# Designing a nanobody against CutA1

The target is the divalent ion tolerance protein CutA1 from Methylocella silvestris.

Target sequence: MKLFYVTLNTIDEARRIARAALEQRVAVCCNWFPITCAYRWDEEIKEEPEIVLLIKTQDGRRASIEAIVGSVVDYVNCIVELAPSSVNTAFLDWLDRDAPS

Starting nanobody, numbered sequentially along its chain: QVQLQESGGGLVQAGGSLRLSCAASGRTVSISIMGWYRQAPGKERELVATISKFGDTNYADSVRGRFTIARDNAKNTVYLQMNSLNPEDTAVYYCNAILKFTHGGKEREYWGQGTQVTVSS

Predicted complex (target, then binder):
């Protein structure tokens, strides 16, 4: 299992990416929530609202996730692939039901 | 950082054609807008054409119907096909790239060094 952390500007973008990932069977489950992002831009520290999209996938989906995200947004964002140290077996079994055997 | 390298300029007779290309290199995976500008001697730099990542194009009136902008997103490369050239098209042509960032309208703009196009009668 992999977990992708994706930053976006709007809930509509998150919904569109999640729908595409689920429809293409690249992802099994997606979550999104609002955040506040603090960052330095030139000589200032700024705070802005953003959306985090979490995407739960089988292994080997990074290229597909990047293609889907890039089909929806044209700006530079964060796409981090995380490898969980452990995942409960019941969830892994559920996630694997959509994988080709 | 984005680095832009133009190619394809040169000398051509009026009525002829040229194809410019510009490749973006460095850590660039998502360029929002690529385009071409030109500057003739003693004049200000002017827009020629732009193309978005999604293929939306914009042309200056002076080149519409004669020039075609195209983009290969996989190669981060933009092209300008210039047909029916006339001496007024003589200029240095500059590649331009705009990177947009998640942070609410933040942008970085990058320019190439330019390529000379000379149209003789």
């Amino acid at each position: 299992m992999k977990l992708f952390y994706v930053t976006l500007n709007t809930i509509d973008e998150a919904r569109r990416i999640a729908r595409a990932a689920l429809e293409q069977r690249v992802a099994v489950c997606c979550n999104w929530f609002p955040i506040t992002c603090a960052y330095r831009w030139d000589e200032e520290i700024k705070e802005e609202p953003e959306i985090v999209l979490l995407i739960k996938t089988q292994d080997g989906r990074r290229a597909s996730i990047e293609a889907i995200v890039g089909s929806v947004v044209d700006y530079v964002n964060c796409i981090v692939e995380l490898a969980p140290s452990s995942v409960n077996t019941a969830f892994l079994d559920w996630l694997d039901r959509d994988a080709p055997s | 950082q984005v680095q832009l390298q133009e190619s394809g300029g040169g000398l051509v007779q009026a009525g002829g054609s040229l194809r410019l290309s510009c490749a973006a290199s460095g850590r660039t995976v998502s360029i929002s807008i690529m385009g071409w500008y030109r500057q003739a001697p003693g004049k200000e730099r002017e827009l020629v054409a732009t193309i978005s990542k999604f293929g939306d194009t914009n042309y200056a009136d002076s080149v519409r119907g004669r020039f075609t902008i195209a983009r290969d997103n996989a190669k981060n490369t933009v092209y300008l096909q210039m047909n029916s050239l006339n001496p007024e098209d003589t200029a240095v042509y500059y590649c331009n790239a705009i990177l947009k960032f998640t942070h609410g309208g933040k942008e970085r703009e990058y320019w190439g060094q330019g390529t000379q196009v000379t149209v003789s009668s």

Every structure and binding outcome here is a computed prediction, and nothing has been measured.

## CDR3 and its neighboring loops

What is the effect of K106G+E107D on binding?

Prediction: Negative. The binder's K106 lies against target W41 and forms a salt bridge with E48, while its E107 only grazes W41. Glycine cannot supply that bridge, but the variant has no reliable placement to show what happens. The starting design remains the template, the best design so far, on which each trial builds.

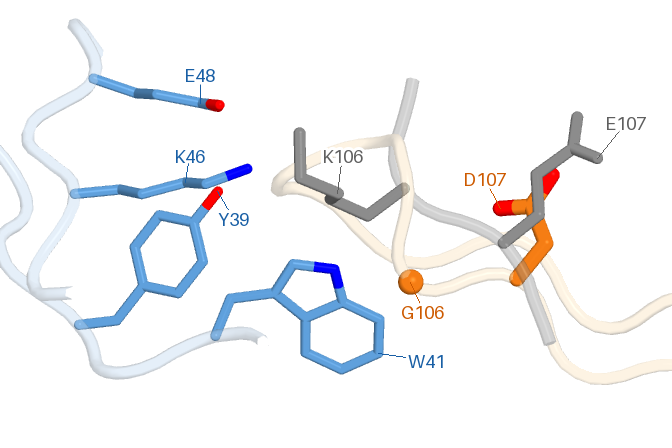
K106G+E107D near target Y39, W41, K46 and E48, with old side chains gray, new ones orange and target residues blue. Each close-up shows one of several predicted models, with close polar atoms joined by dashes; the text follows the consensus of the predictions, so the two can differ.

Does F54V+T102V reduce affinity?

Prediction: No, affinity seems steady, and the template stays. Binder V54 loses the ring's contacts with target S71, V73 and D74. Binder V102 gives up threonine's side-chain hydrogen bond to target V76 but keeps the backbone bond and adds packing against N77. A loss and a gain may cancel.

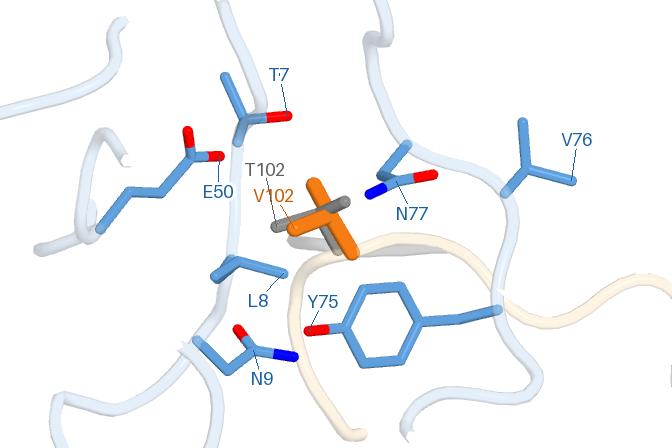
T102V among target L8, E50, Y75, V76 and N77.

Is the S32R+R108D version a better binder than the template?

Prediction: No, it is poorer. In the template, S32 hydrogen-bonds to target D74, and R108 touches target W41 and pairs with D42. An aspartate might repel D42, though the variant's position is too uncertain to tell.

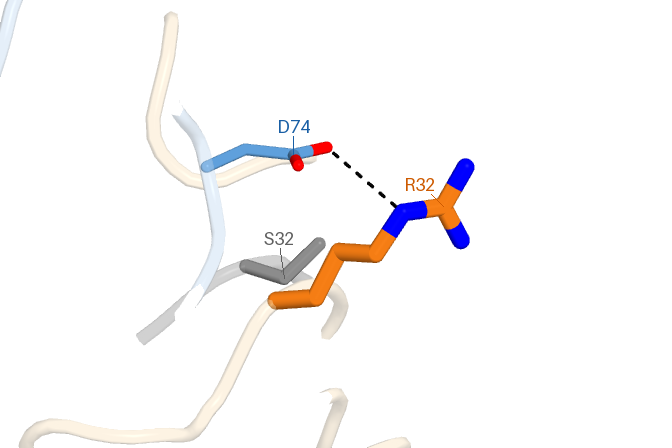
S32R beside target D74.

Following K100V+G104H, how does the binder compare with the template?

Prediction: It binds worse. Binder K100 rests on target Y75 and bonds backbone to backbone with V76, while binder G104 skims target N9 and E48. With no dependable model of the new complex, the cause stays open.

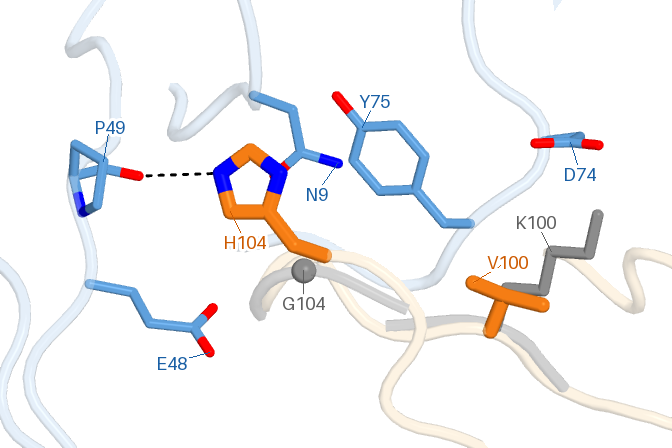
K100V+G104H near target N9, E48, D74 and Y75.

How does F101L+K106Y affect binding?

Prediction: Negatively. The binder gives up the F101 ring, which touches target W41 and V76, and the K106 charge, which pairs with target E48. Either loss could matter, but the new contacts cannot be reliably modelled.

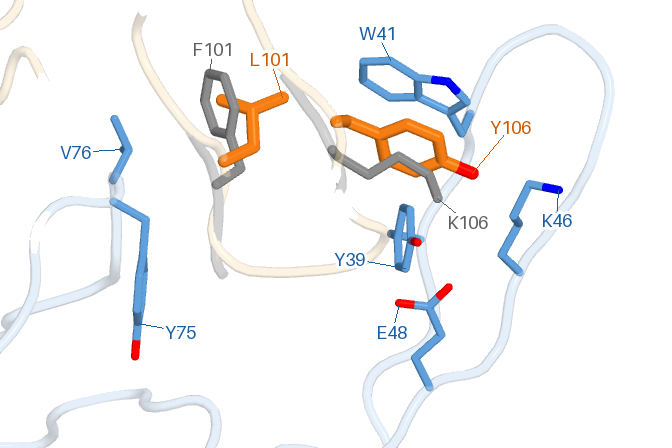
F101L+K106Y near target W41, E48 and V76.

Does T102V+K106R lower affinity?

Prediction: No, affinity seems to increase, and this becomes the template. Binder V102 again adds target N77 and keeps its backbone bond to V76, although threonine's other hydrogen bonds go. Binder R106 retains the salt bridge to target E48 and adds packing and a hydrogen bond with Y39. Arginine's broad, charged tip plausibly suits this aromatic and acidic patch, but neither replacement is tested alone.

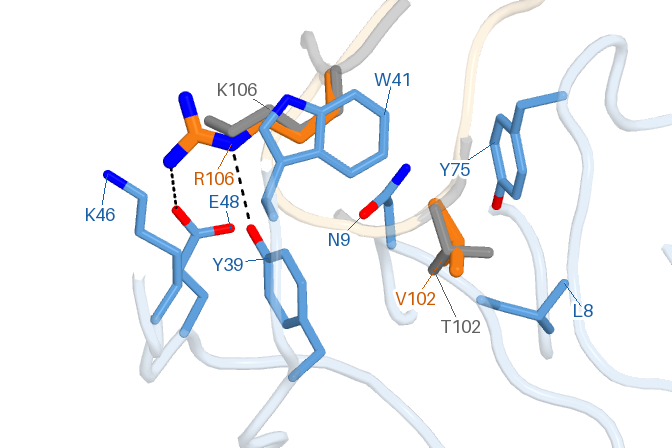
T102V+K106R with target L8, Y39, W41, E48 and Y75.

Does V102L+R106Q make a better binder than the template?

Prediction: No, a poorer one. The larger binder L102 reaches target T7 and N9 but leaves N77. Binder Q106 still hydrogen-bonds to target Y39 but, being neutral, loses the E48 salt bridge. Either fit or charge could be responsible.

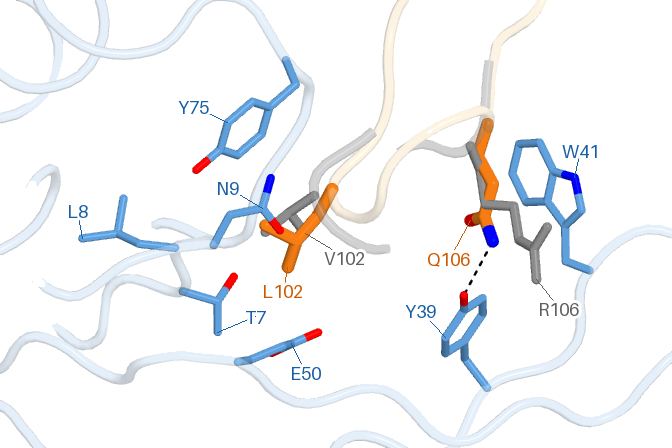
V102L+R106Q with target T7, N9, Y39 and W41.

## Around target V76 and W41

After S30P+H103F, how does binding compare with the template's?

Prediction: It is better, and both replacements carry forward. Binder P30 settles against target V76, which serine only brushes. Binder F103 trades histidine's hydrogen bonds to target Y39 and E50 for packing that spans C37 and Y39. Together they suggest that these spots reward nonpolar contact.

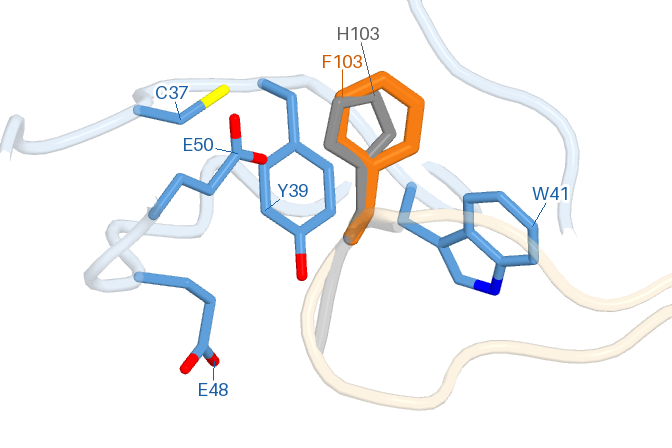
H103F beside target C37, Y39 and E50.

What is the effect of P30K+K100D on binding?

Prediction: Strongly negative. The template's P30 and K100 lie against target V76 and Y75, respectively. The replacements could put a charge beside nonpolar V76 and an acid near target D74, but the variant cannot be placed with confidence.

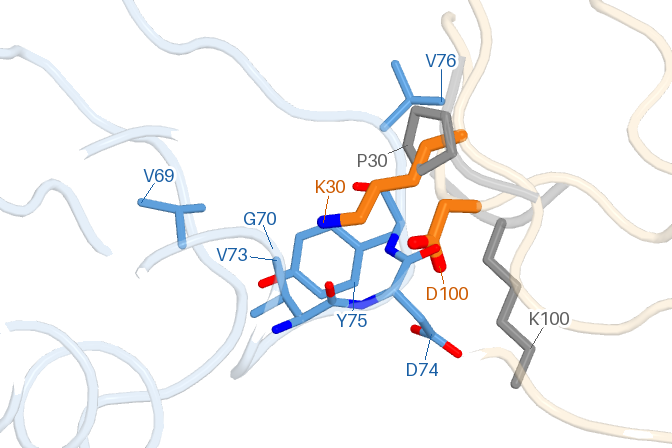
P30K+K100D laid onto the earlier design's pose, near target D74, Y75 and V76.

Does R106S+R108Y reduce affinity?

Prediction: Yes, it seems to decrease. Both new side chains still touch target W41, but the salt bridges to E48 and D42 disappear, as does the hydrogen bond to Y39. Extra packing elsewhere apparently fails to compensate.

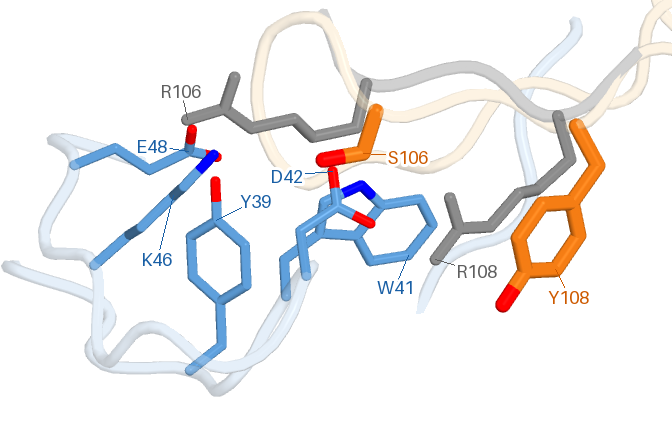
R106S+R108Y around target Y39, W41, D42 and E48.

Is the F54I+R108Y version better than the template?

Prediction: No, it is a far poorer binder. Binder I54 hardly reaches target G70 and S71, whereas phenylalanine covers S71, V73 and D74. Binder Y108 again lacks the bridge to target D42, and binder P30 loses target V76. The damage may be spread across the loops.

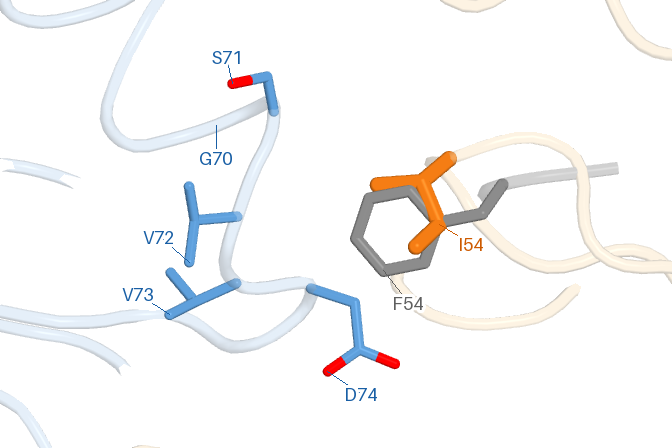
F54I near target G70, S71, V73 and D74.

## Around target N9, E48 and D74

Following S32A+G104R, how does the binder compare with the template?

Prediction: It binds better and becomes the template. Binder A32 stays against target D74 without serine's hydrogen bond. Where glycine makes little contact, binder R104 hydrogen-bonds to the backbone of target N9, lies along E48 and bonds to it through its own backbone. Binder F103 also gains target W41. These additions plausibly outweigh the lost bond.

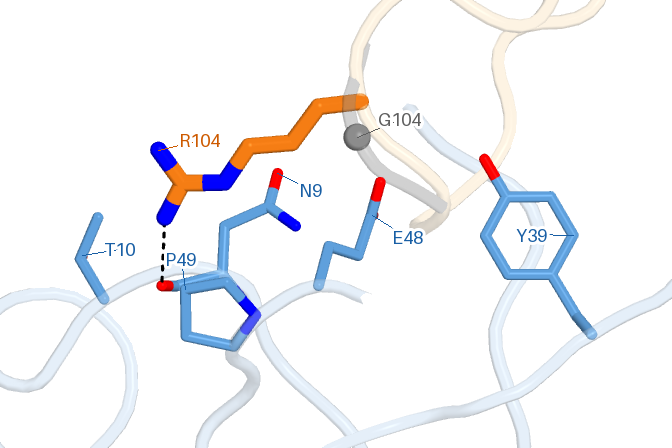
G104R beside target N9 and E48.

What does V102P+R104Y do to binding?

Prediction: The effect is strongly negative. Binder P102 touches target V76 but loses valine's other packing and its backbone bonds to V76 and N9. Proline has no amide hydrogen to donate, which probably disrupts pairing with the target strand. Binder Y104 also keeps none of arginine's contacts.

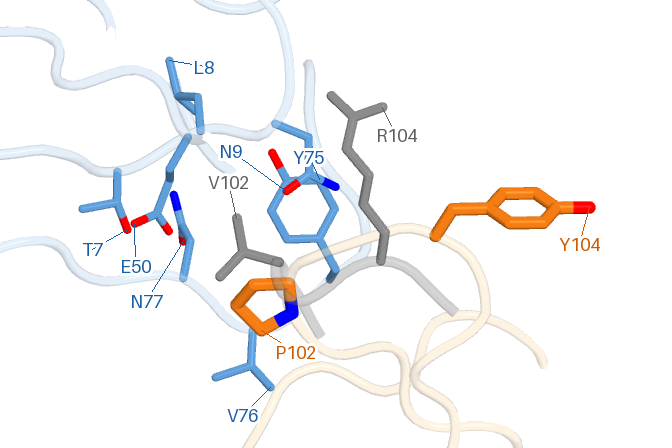
V102P+R104Y near target L8, N9, Y75 and V76.

Does P30T+R104Y weaken affinity?

Prediction: Yes, it seems to fall. Binder T30 loses proline's contact with target V76. Binder Y104 keeps the backbone bond to target E48 but neither the packing there nor the bond to N9, suggesting that bulk alone cannot stand in for arginine.

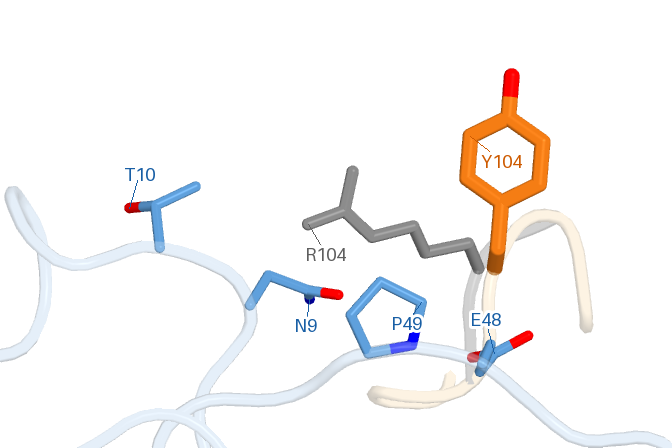
R104Y beside target N9 and E48.

## The binder's aromatic contacts

Is the F54D+F101L version a better binder than the template?

Prediction: No, it is far poorer. Binder D54 makes no lasting contact where the ring meets target S71, V73 and D74, and its charge may be unwelcome near D74. Binder L101 keeps target W41 but no longer reaches V76.

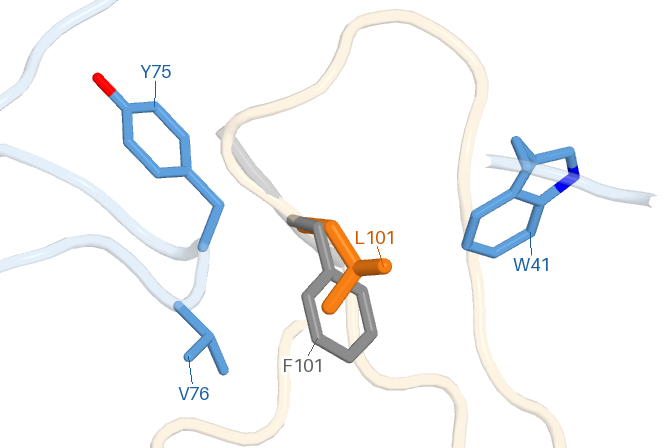
F101L near target W41, Y75 and V76.

With F54L+R106N, how does binding compare with the template's?

Prediction: It is far worse. Binder L54 merely grazes target S71, losing the ring's wider contact. Binder N106 keeps target W41 and the hydrogen bond to Y39, but stops packing against Y39. Both smaller side chains seem to cover too little surface.

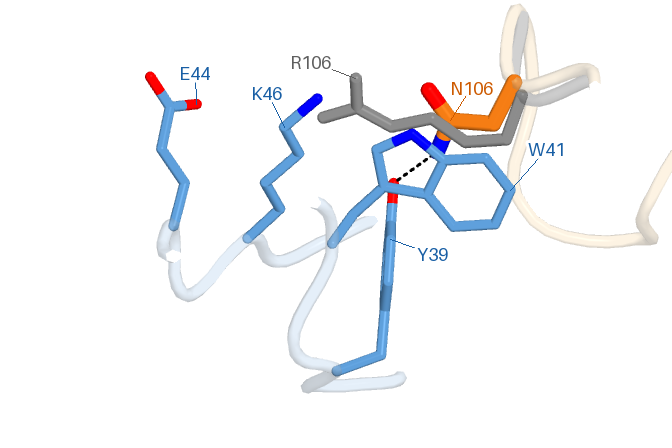
R106N near target Y39, W41 and K46.

What is the effect of V102L+F103R on binding?

Prediction: Strongly negative. Binder L102 again trades target N77 for T7 and N9. Binder R103 leaves target W41, gains a salt bridge to E50 and moves against E48, while binder R104 loses its hold on target N9 and E48. The new bridge may come at its neighbor's expense.

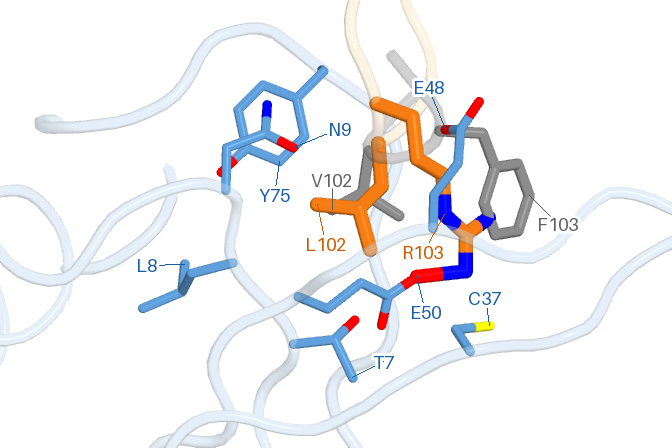
V102L+F103R among target N9, C37, E48 and E50.

Does I31T+F101M reduce affinity?

Prediction: Yes, it seems to drop sharply. Binder T31 gains target Y75 where isoleucine has no stable contact, and binder M101 touches target W41 and V76 as phenylalanine does. These contacts do not explain the drop, though losses at binder P30, A32 and F54 may contribute.

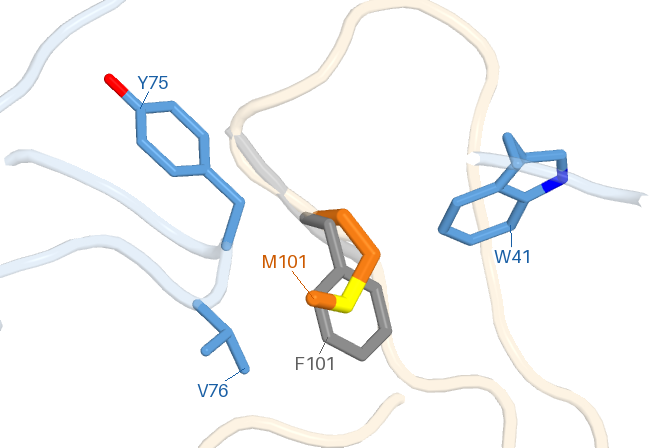
F101M near target W41, Y75 and V76.

## What CutA1 wants from a binder

The best design carries S30P+S32A+T102V+H103F+G104R+K106R. It is predicted to bind far better than the start, with a confidently modelled interface.

Final sequence: QVQLQESGGGLVQAGGSLRLSCAASGRTVPIAIMGWYRQAPGKERELVATISKFGDTNYADSVRGRFTIARDNAKNTVYLQMNSLNPEDTAVYYCNAILKFVFRGREREYWGQGTQVTVSS

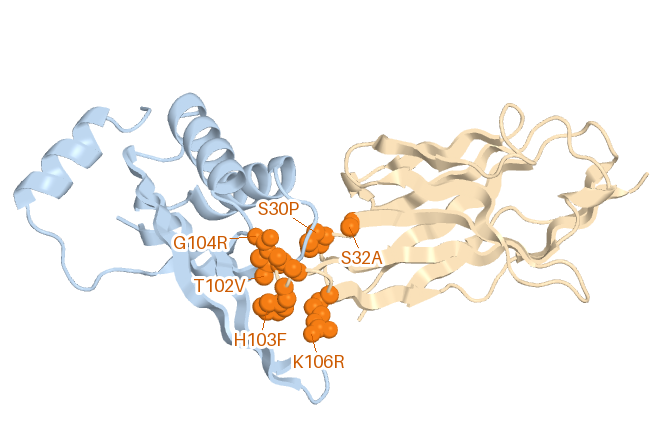
The final complex, with the target pale blue, the binder pale orange and side chains that differ from the start as orange spheres.

The predictions favor a CDR3 whose backbone pairs with target V76 through binder K100 and V102. Position 102 seems to suit a small, branched side chain, flanked by phenylalanines at 101 and 103 that cover target V76, W41, Y39 and C37. Arginines at binder 104, 106 and 108 are favored along target N9, E48, Y39, W41 and D42.

Outside CDR3, the favored design places compact P30 and A32 against target V76 and D74. Its K53 hydrogen-bonds to the target backbone at G70 and V73, and its F54 covers target S71, V73 and D74. Every replacement of that ring loses contact, although F54V+T102V breaks even.

Because replacements come in pairs, individual preferences remain inferences. With that caution, the predictions argue against proline or leucine at binder 102, acids at 54, 100 or 108, tyrosine at 104, neutral residues at 106 or 108, and giving up the rings at 54, 101 or 103.